Client: How does a small helical protein cover a site where exposed hydrophobic side chains lie beside a polar loop whose backbone needs hydrogen-bond partners? My target is an RTX toxin-activating lysine-acyltransferase from Saccharospirillaceae.

Target sequence: MRQTIQSQLPICELKYSNQLSAFQVIGIVTDLANYHSQYGEQSVFDFISRLTPMLETGQAKIFFDDEHRPYGYASWVLIPENIHQSMLAGEGSEAELAAYFSETTGDRLWFFDFLCPFCTPLMMFQWLKQELACHTNAYLGRYASGSGNAVRRLW

Starting 68-residue minibinder: MSLLEEVLEALKGYTNRAFAELFYYLLNDFEEFIKKVKEEGYEADEEFIKIMKKYHEELQKRKKELFS

Predicted starting complex, target first:
Amino acid sequence: MRQTIQSQLPICELKYSNQLSAFQVIGIVTDLANYHSQYGEQSVFDFISRLTPMLETGQAKIFFDDEHRPYGYASWVLIPENIHQSMLAGEGSEAELAAYFSETTGDRLWFFDFLCPFCTPLMMFQWLKQELACHTNAYLGRYASGSGNAVRRLW
Amino acid sequence: MSLLEEVLEALKGYTNRAFAELFYYLLNDFEEFIKKVKEEGYEADEEFIKIMKKYHEELQKRKKELFS
């Protein structure tokens, strides 16, 4: 079996300085994104620029298996009820969520990125459900331009 | 401008796939990284090399801290 580039990366811990964590994270998440055809063609600049504020506020996590290999990542926002209802109604936009990449005052949980390219994301999902402070449900929208939002409730 | 912002500007025009294929070299062998960047048809002017060298050095620092 051929080792992936992830097996070469050090374990990333969020308690290190944000600049140093971000440098490792760029490598890890671009590699994970490469295994998704839609994410692989996105620009590094755009992808990391939207993720960076979420990493700094603790709104993203990289998941490692028992052998310390990265296998998944997720990023999320906490939005207020009015934005949440707009998103459920298909009237919200990705641009409205962007205001919450660095702001954590809302209480309605929406995933922005949710990648688990190698396996069913059961352990990742269980961790996220247990650890996130939102008290009701978690949502994932499809944010592609030119389409209405397709909403999936994750729990 | 922070180093992270400089790195992201230097990678303008890269897809996640293109950079992921090069990242192994950036982490492990900087001279080979620059060689691969040029072979893939990307610009590697003096400013790009300077910025990416700083990135390489930060990765080496973190690598040592994690394995020491």
């Amino acid at each position: 079996m051929r080792q992936t580039i992830q097996s070469q990366l050090p374990i990333c811990e969020l308690k290190y300085s944000n600049q140093l964590s971000a440098f490792q994270v760029i490598g890890i998440v671009t590699d994970l994104a490469n295994y998704h055809s839609q994410y692989g063609e996105q620009s590094v600049f755009d992808f990391i620029s939207r993720l960076t504020p979420m990493l700094e506020t603790g709104q993203a996590k990289i998941f490692f298996d028992d052998e310390h290999r990265p296998y998944g990542y997720a990023s999320w926002v906490l939005i207020p009820e009015n934005i949440h209802q707009s998103m459920l109604a298909g009237e919200g936009s990705e641009a409205e969520l962007a205001a919450y990449f660095s702001e954590t005052t809302g209480d309605r949980l929406w995933f922005f990125d949710f990648l688990c390219p190698f396996c069913t994301p059961l352990m990742m999902f269980q961790w996220l459900k247990q650890e996130l402070a939102c008290h009701t449900n978690a949502y994932l929208g499809r944010y592609a331009s030119g389409s209405g939002n397709a909403v999936r409730r994750l729990w | 401008m922070s180093l992270l912002e400089e790195v992201l500007e230097a990678l303008k025009g890269y897809t996640n796939r293109a950079f992921a294929e090069l990242f192994y070299y950036l982490l492990n062998d900087f001279e080979e990284f620059i060689k691969k960047v040029k072979e893939e048809g990307y610009e590697a002017d003096e400013e790009f090399i300077k910025i990416m060298k700083k990135y390489h050095e930060e990765l080496q620092k973190r690598k040592k801290e994690l394995f020491s």

Consultant: The binder sets helices 1 and 4 against the hydrophobic surface and the start of helix 2 against the loop. All structures here are predicted, and binding outcomes are computed from their interfaces rather than measured. Each round is compared with the reference, the best design so far.

Client: What does Arg17Asn do in helix 2?

Consultant: Predicted binding is essentially unchanged, so Arg17 stays. Asparagine gives up the salt bridge to target Glu41 and contact with Asn34 but keeps the backbone hydrogen bond to Gly40, suggesting that the charge pair adds little.

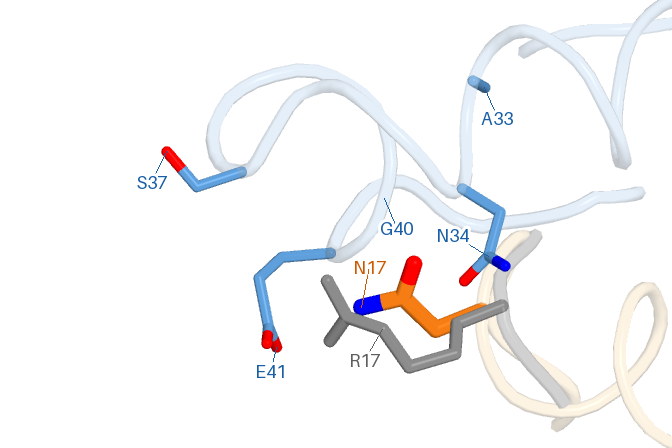
Arg17Asn near target Asn34, Gly40 and Glu41, with the old side chain gray, the new one orange and target residues blue. In every panel, a dashed line is a polar contact in that particular model; the text counts only contacts that most of the models share.

Client: And Leu4Lys/Thr15Ser?

Consultant: The pair is predicted to impair binding and is dropped. In helix 1, Leu4 meets target Ala22, Phe23 and Ile26, whereas lysine reaches only Ala22. Loop position 15 still touches target Glu41. Lost hydrophobic cover is a plausible cause, though this round cannot separate the substitutions.

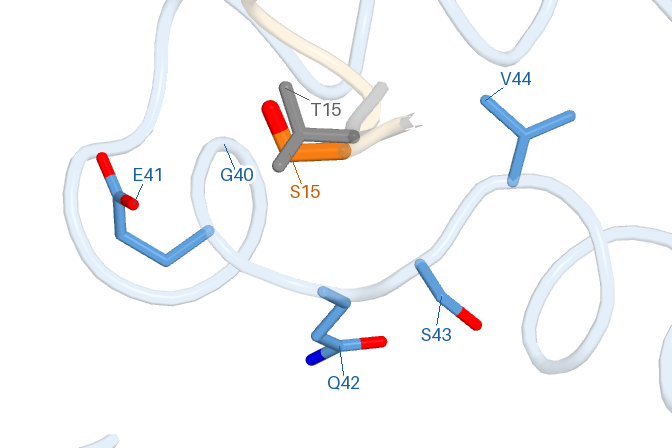
Thr15Ser beside target Gly40, Glu41 and Gln42.

Client: What about Arg62His/Leu66Ile?

Consultant: The calculation favors it, and it becomes the reference. In helix 4, Arg62 rests against target Leu20 and Gln24, while histidine only grazes Gln19 and Gln24. Just beyond that helix, Ile66 takes up target Leu20, where leucine merely brushed Gln24. That nonpolar pairing may help, but neither substitution can take sole credit.

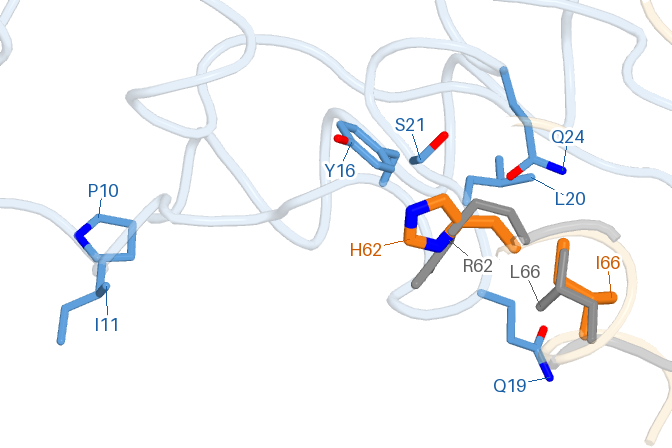
Arg62His/Leu66Ile near target Gln19, Leu20 and Gln24.

Client: How does Asn16His/Glu58Arg fare?

Consultant: It is expected to be a weaker binder and is set aside. In helix 2, His16 hydrogen-bonds to the backbone of target Thr30 instead of Tyr39, while position 58 in helix 4 stays against target Phe23. Binder Leu4 and Leu11 lose target Ile26 and Val44 respectively, so the pair may unseat helix 1.

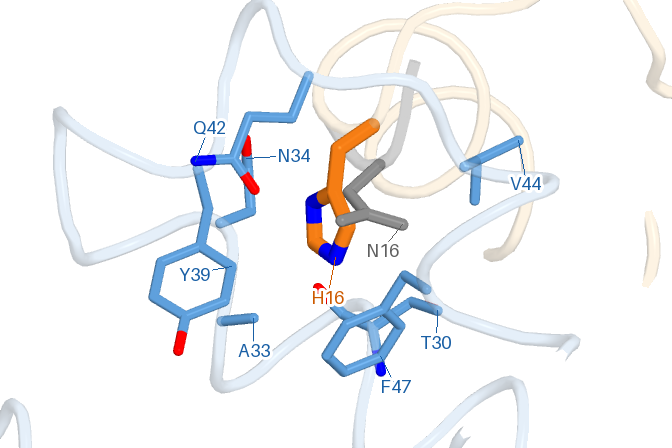
Asn16His among target Thr30, Tyr39 and Phe47.

Client: What happens with Leu59Ile in helix 4?

Consultant: It is disfavored by the calculation, so Leu59 remains. Leucine touches target Phe23 and Gln24, and isoleucine only Gln24. Branching closer to the backbone apparently leaves the aromatic ring out of reach.

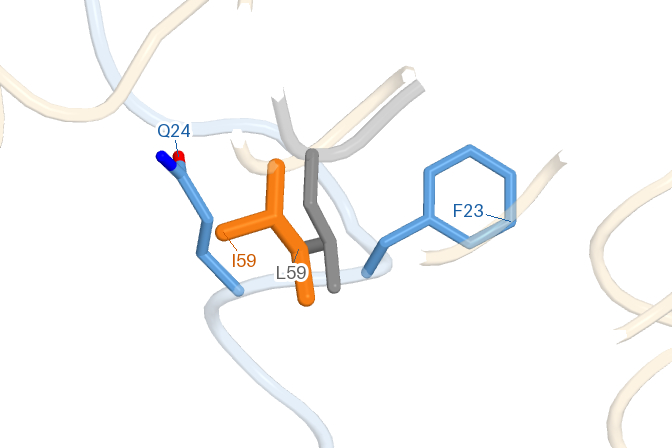
Leu59Ile beside target Phe23 and Gln24.

Client: And Tyr55Trp, a turn earlier?

Consultant: This is predicted to impair binding and is not kept. Tryptophan preserves the hydrogen bond to the backbone of target Phe23 and touches Ile26, but binder Leu4, Asn16 and Arg17 lose target Phe23, Thr30 and Asn34 respectively. The larger ring may disturb the fit elsewhere.

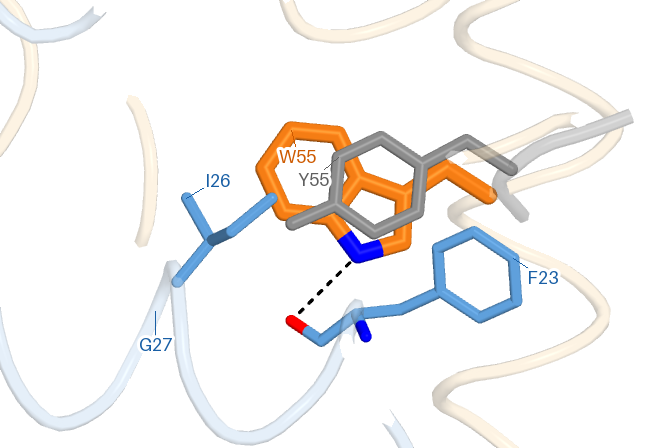
Tyr55Trp near target Phe23, Ile26 and Gly27.

Client: What does Leu4Tyr do?

Consultant: It is predicted to improve binding and joins the reference. Leucine lies against target Phe23 and Ile26; tyrosine meets Ala22, Ile26 and Thr52, and hydrogen-bonds to Thr52. The ring probably supplies hydrophobic cover that lysine could not, while carrying a hydroxyl to a polar partner.

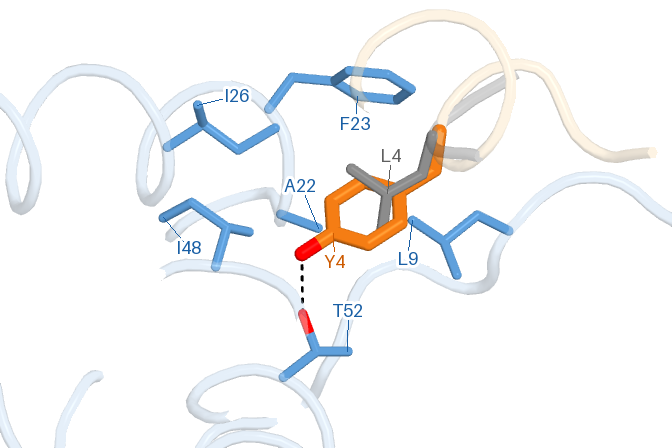
Leu4Tyr near target Ala22, Ile26 and Thr52, with the old binder laid onto the new pose.

Client: How about Tyr55Phe?

Consultant: This is expected to be a stronger binder and becomes the reference. The ring keeps target Phe23 and Ile26, although the hydrogen bond to the Phe23 backbone disappears. Since tryptophan keeps that bond and fares worse, a compact nonpolar ring seems more valuable. A buried hydroxyl may not repay the cost of shedding water.

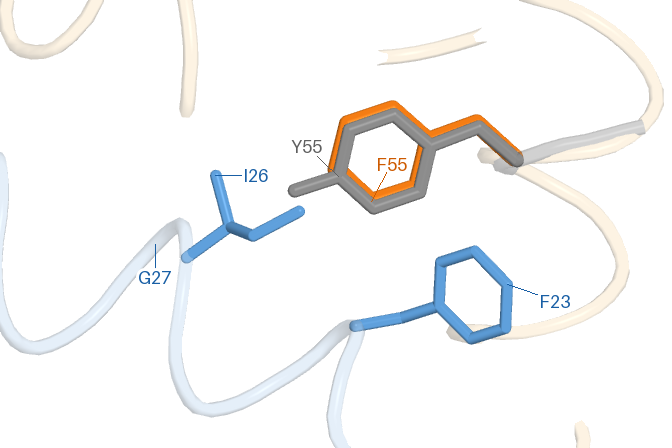
Tyr55Phe beside target Phe23, Ile26 and Gly27.

Client: And Asn16Asp/Phe19Leu in helix 2?

Consultant: The calculation strongly disfavors the pair, which is discarded. In the reference, Asn16 hydrogen-bonds to the backbone of target Tyr39, and binder Phe19 covers target Thr30 and Val44. The variant cannot be placed reliably, so its contacts are unknown. Burying a charge, shrinking a hydrophobic side chain, or both could be responsible.

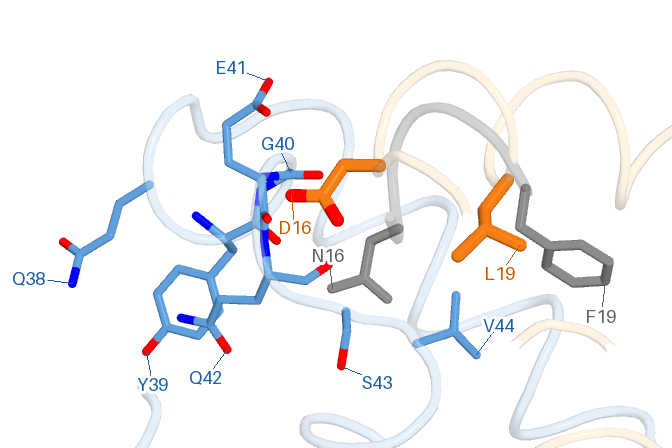
Asn16Asp/Phe19Leu laid onto the earlier design's pose, near target Tyr39, Gly40 and Val44.

Client: What of Val7Lys in helix 1?

Consultant: It is predicted to impair binding greatly, so Val7 stays. Valine skims target Phe23 and Ile26, whereas lysine presses against Ala22 and Phe23. Binder Leu3 loses target Phe23, binder Tyr4 its bond to Thr52, and binder Glu9 its contact with Phe45. A long, charged side chain probably disrupts this nonpolar patch.

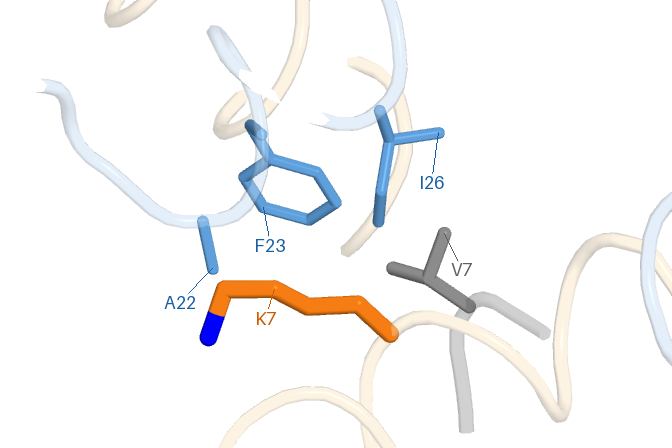
Val7Lys near target Ala22, Phe23 and Ile26.

Client: What does Thr15Ser do alone?

Consultant: The calculation has no clear preference, and Thr15 is retained. Either residue touches target Glu41, so the methyl group seems dispensable. This points to Leu4Lys as the likely liability in the earlier pair.

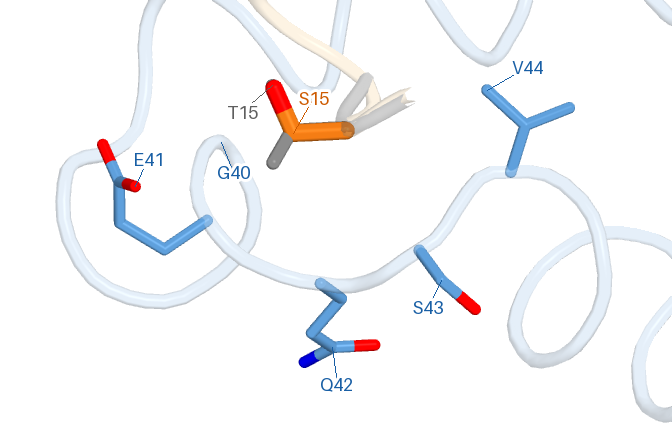
Thr15Ser alongside target Glu41, Gln42 and Ser43.

Client: How does Leu8Phe/Phe67Tyr compare?

Consultant: It is expected to be a much weaker binder and is dropped. Position 8 in helix 1 still meets target Phe45 and Ile48, but binder Glu9 loses Phe45. Near the binder's end, position 67 loses its faint contact with target Gln24. Crowding at position 8 is possible, but neither substitution is isolated.

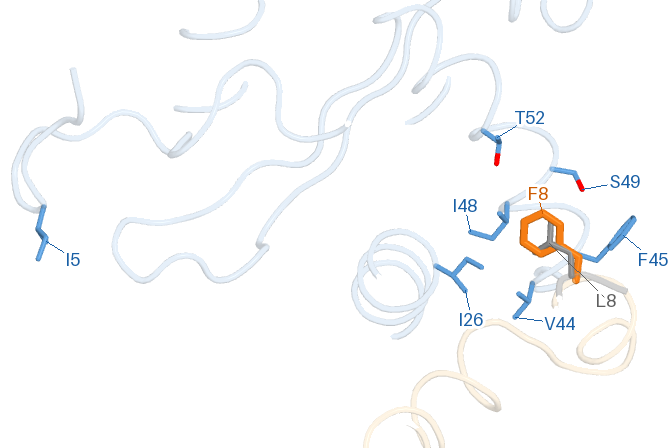
Leu8Phe near target Val44, Phe45 and Ile48.

Client: And Leu3Arg in helix 1?

Consultant: It is heavily disfavored by the calculation, so Leu3 remains. Arginine still touches target Phe23, and binder Val7 and Lys61 gain contacts. However, binder Tyr4 loses target Phe23 and its bond to Thr52, and binder Glu9 loses target Phe45. The charge may unsettle how this helix sits.

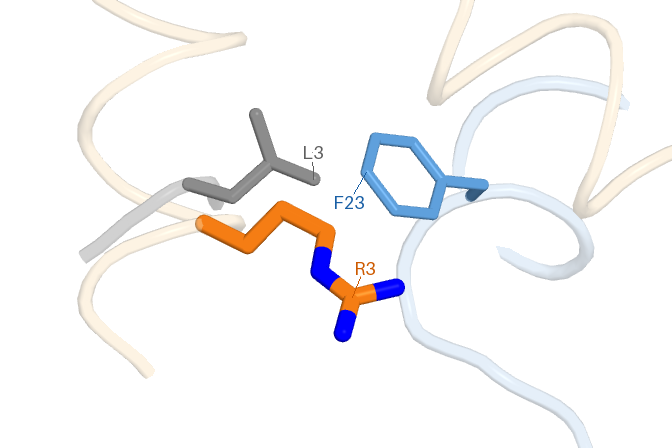
Leu3Arg beside target Phe23.

Client: What happens with Glu9Trp/Glu58Val?

Consultant: The pair is predicted to impair binding, and the reference stands. The positions keep their respective target partners, Phe45 and Phe23, but the binder shifts and its Arg17 gains a hydrogen bond to target Asn34. These contacts do not explain the decline.

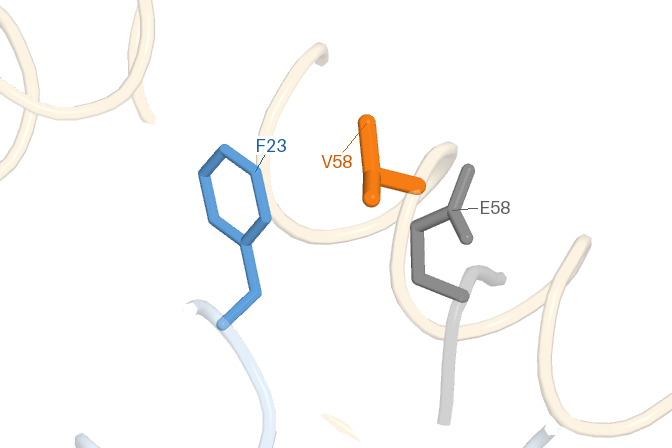
Glu58Val next to target Phe23.

Client: What about Asn16Thr?

Consultant: A much weaker binder is expected, so it is not kept. Threonine still bonds to the backbone of target Tyr39, but loses Ala33, Val44, Phe47 and the backbone bond to Gly40. It seems too short to fill this pocket.

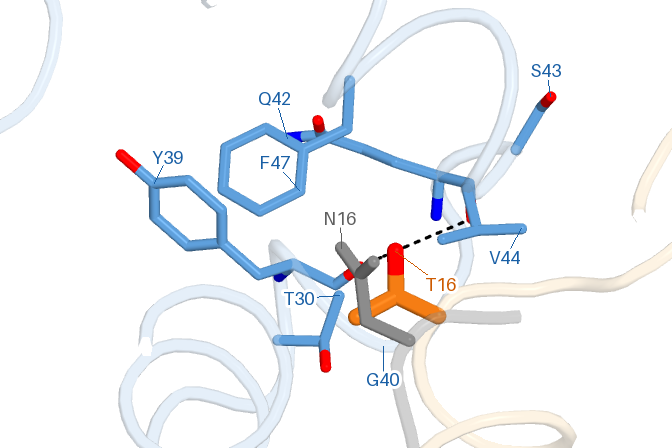
Asn16Thr among target Thr30, Tyr39, Gly40 and Gln42.

Client: And Asn16Ile?

Consultant: Predicted binding is about level, and Asn16 stays. Isoleucine cannot hydrogen-bond to target Tyr39, but keeps the backbone bonds to Gly40 and Gln42 and touches Ala33, Asn34, Val44 and Phe47. Snug nonpolar packing apparently compensates for the missing bond.

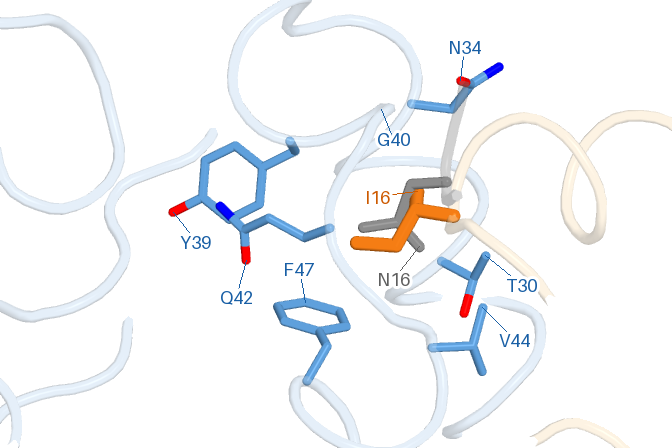
Asn16Ile among target Thr30, Asn34, Val44 and Phe47.

Client: How does Asn16Gln fare?

Consultant: It is predicted to impair binding severely and is set aside. Glutamine keeps the backbone bonds to target Gly40 and Gln42 but loses the Tyr39 bond and the Ala33 contact. Its extra methylene probably misplaces the amide without offering isoleucine's packing.

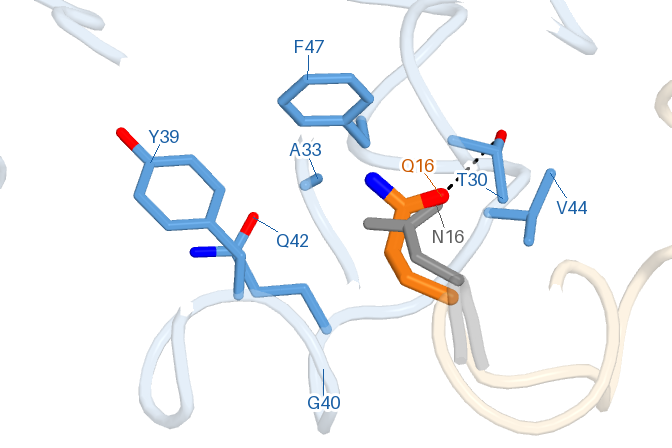
Asn16Gln near target Thr30, Ala33 and Tyr39.

Client: What does Leu3Asn/Glu65Gln do?

Consultant: The calculation strongly disfavors it, leaving the reference unchanged. Asn3 still touches target Phe23, and loop position 65, previously without a steady partner, just brushes target His68. A polar amide may cover the aromatic ring poorly, consistent with Leu3Arg, but the two effects are not separated.

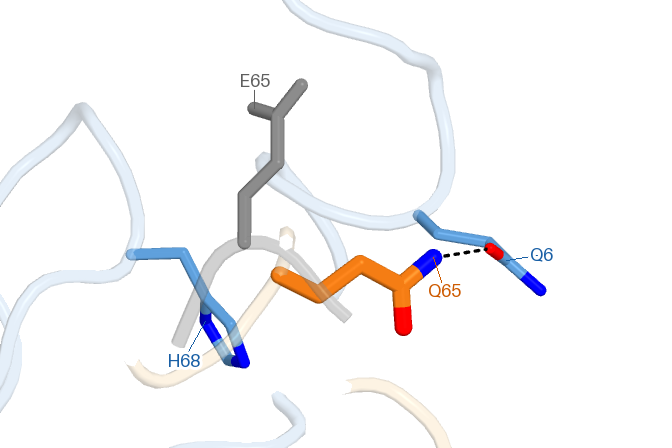
Glu65Gln near target Gln6 and His68.

Client: Which design is best overall?

Consultant: The one carrying Leu4Tyr/Tyr55Phe/Arg62His/Leu66Ile. It is expected to be a much stronger binder than the start, and its interface is confidently predicted.

Final sequence: MSLYEEVLEALKGYTNRAFAELFYYLLNDFEEFIKKVKEEGYEADEEFIKIMKKFHEELQKHKKEIFS

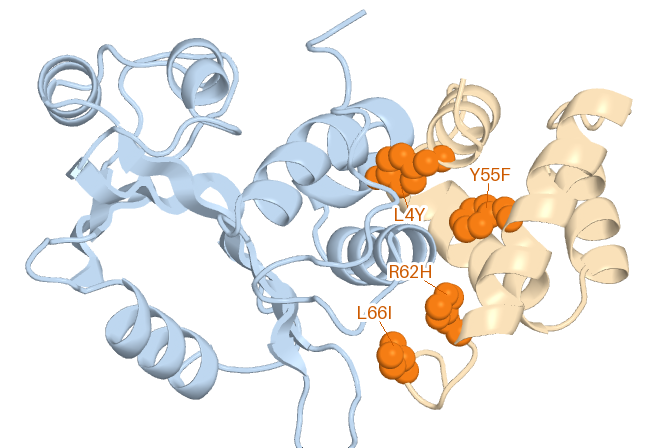
The final complex, with the target pale blue, the binder pale orange and side chains that differ from the start as orange spheres.

Client: So what does this target want from a binder?

Consultant: Around target Phe23 and Ile26, the predictions favor well-fitted nonpolar side chains: binder Leu3, Val7, Phe55 and Leu59, with Tyr4 also reaching a hydroxyl to target Thr52. Binder Leu8 covers target Phe45 and Ile48, and binder His62 and Ile66 are favored together near target Leu20 and Gln24.

At the target loop, they favor asparagine or isoleucine at binder position 16, preserving backbone bonds to target Gly40 and Gln42 while adding either a well-placed hydrogen bond or close packing. Binder position 15 tolerates serine, and 17 asparagine.

They disfavor positive charge at binder positions 3, 7 and probably 4, tryptophan at 55, isoleucine at 59, and threonine or glutamine at 16. Fit appears to matter more here than added bulk or an extra hydrogen bond.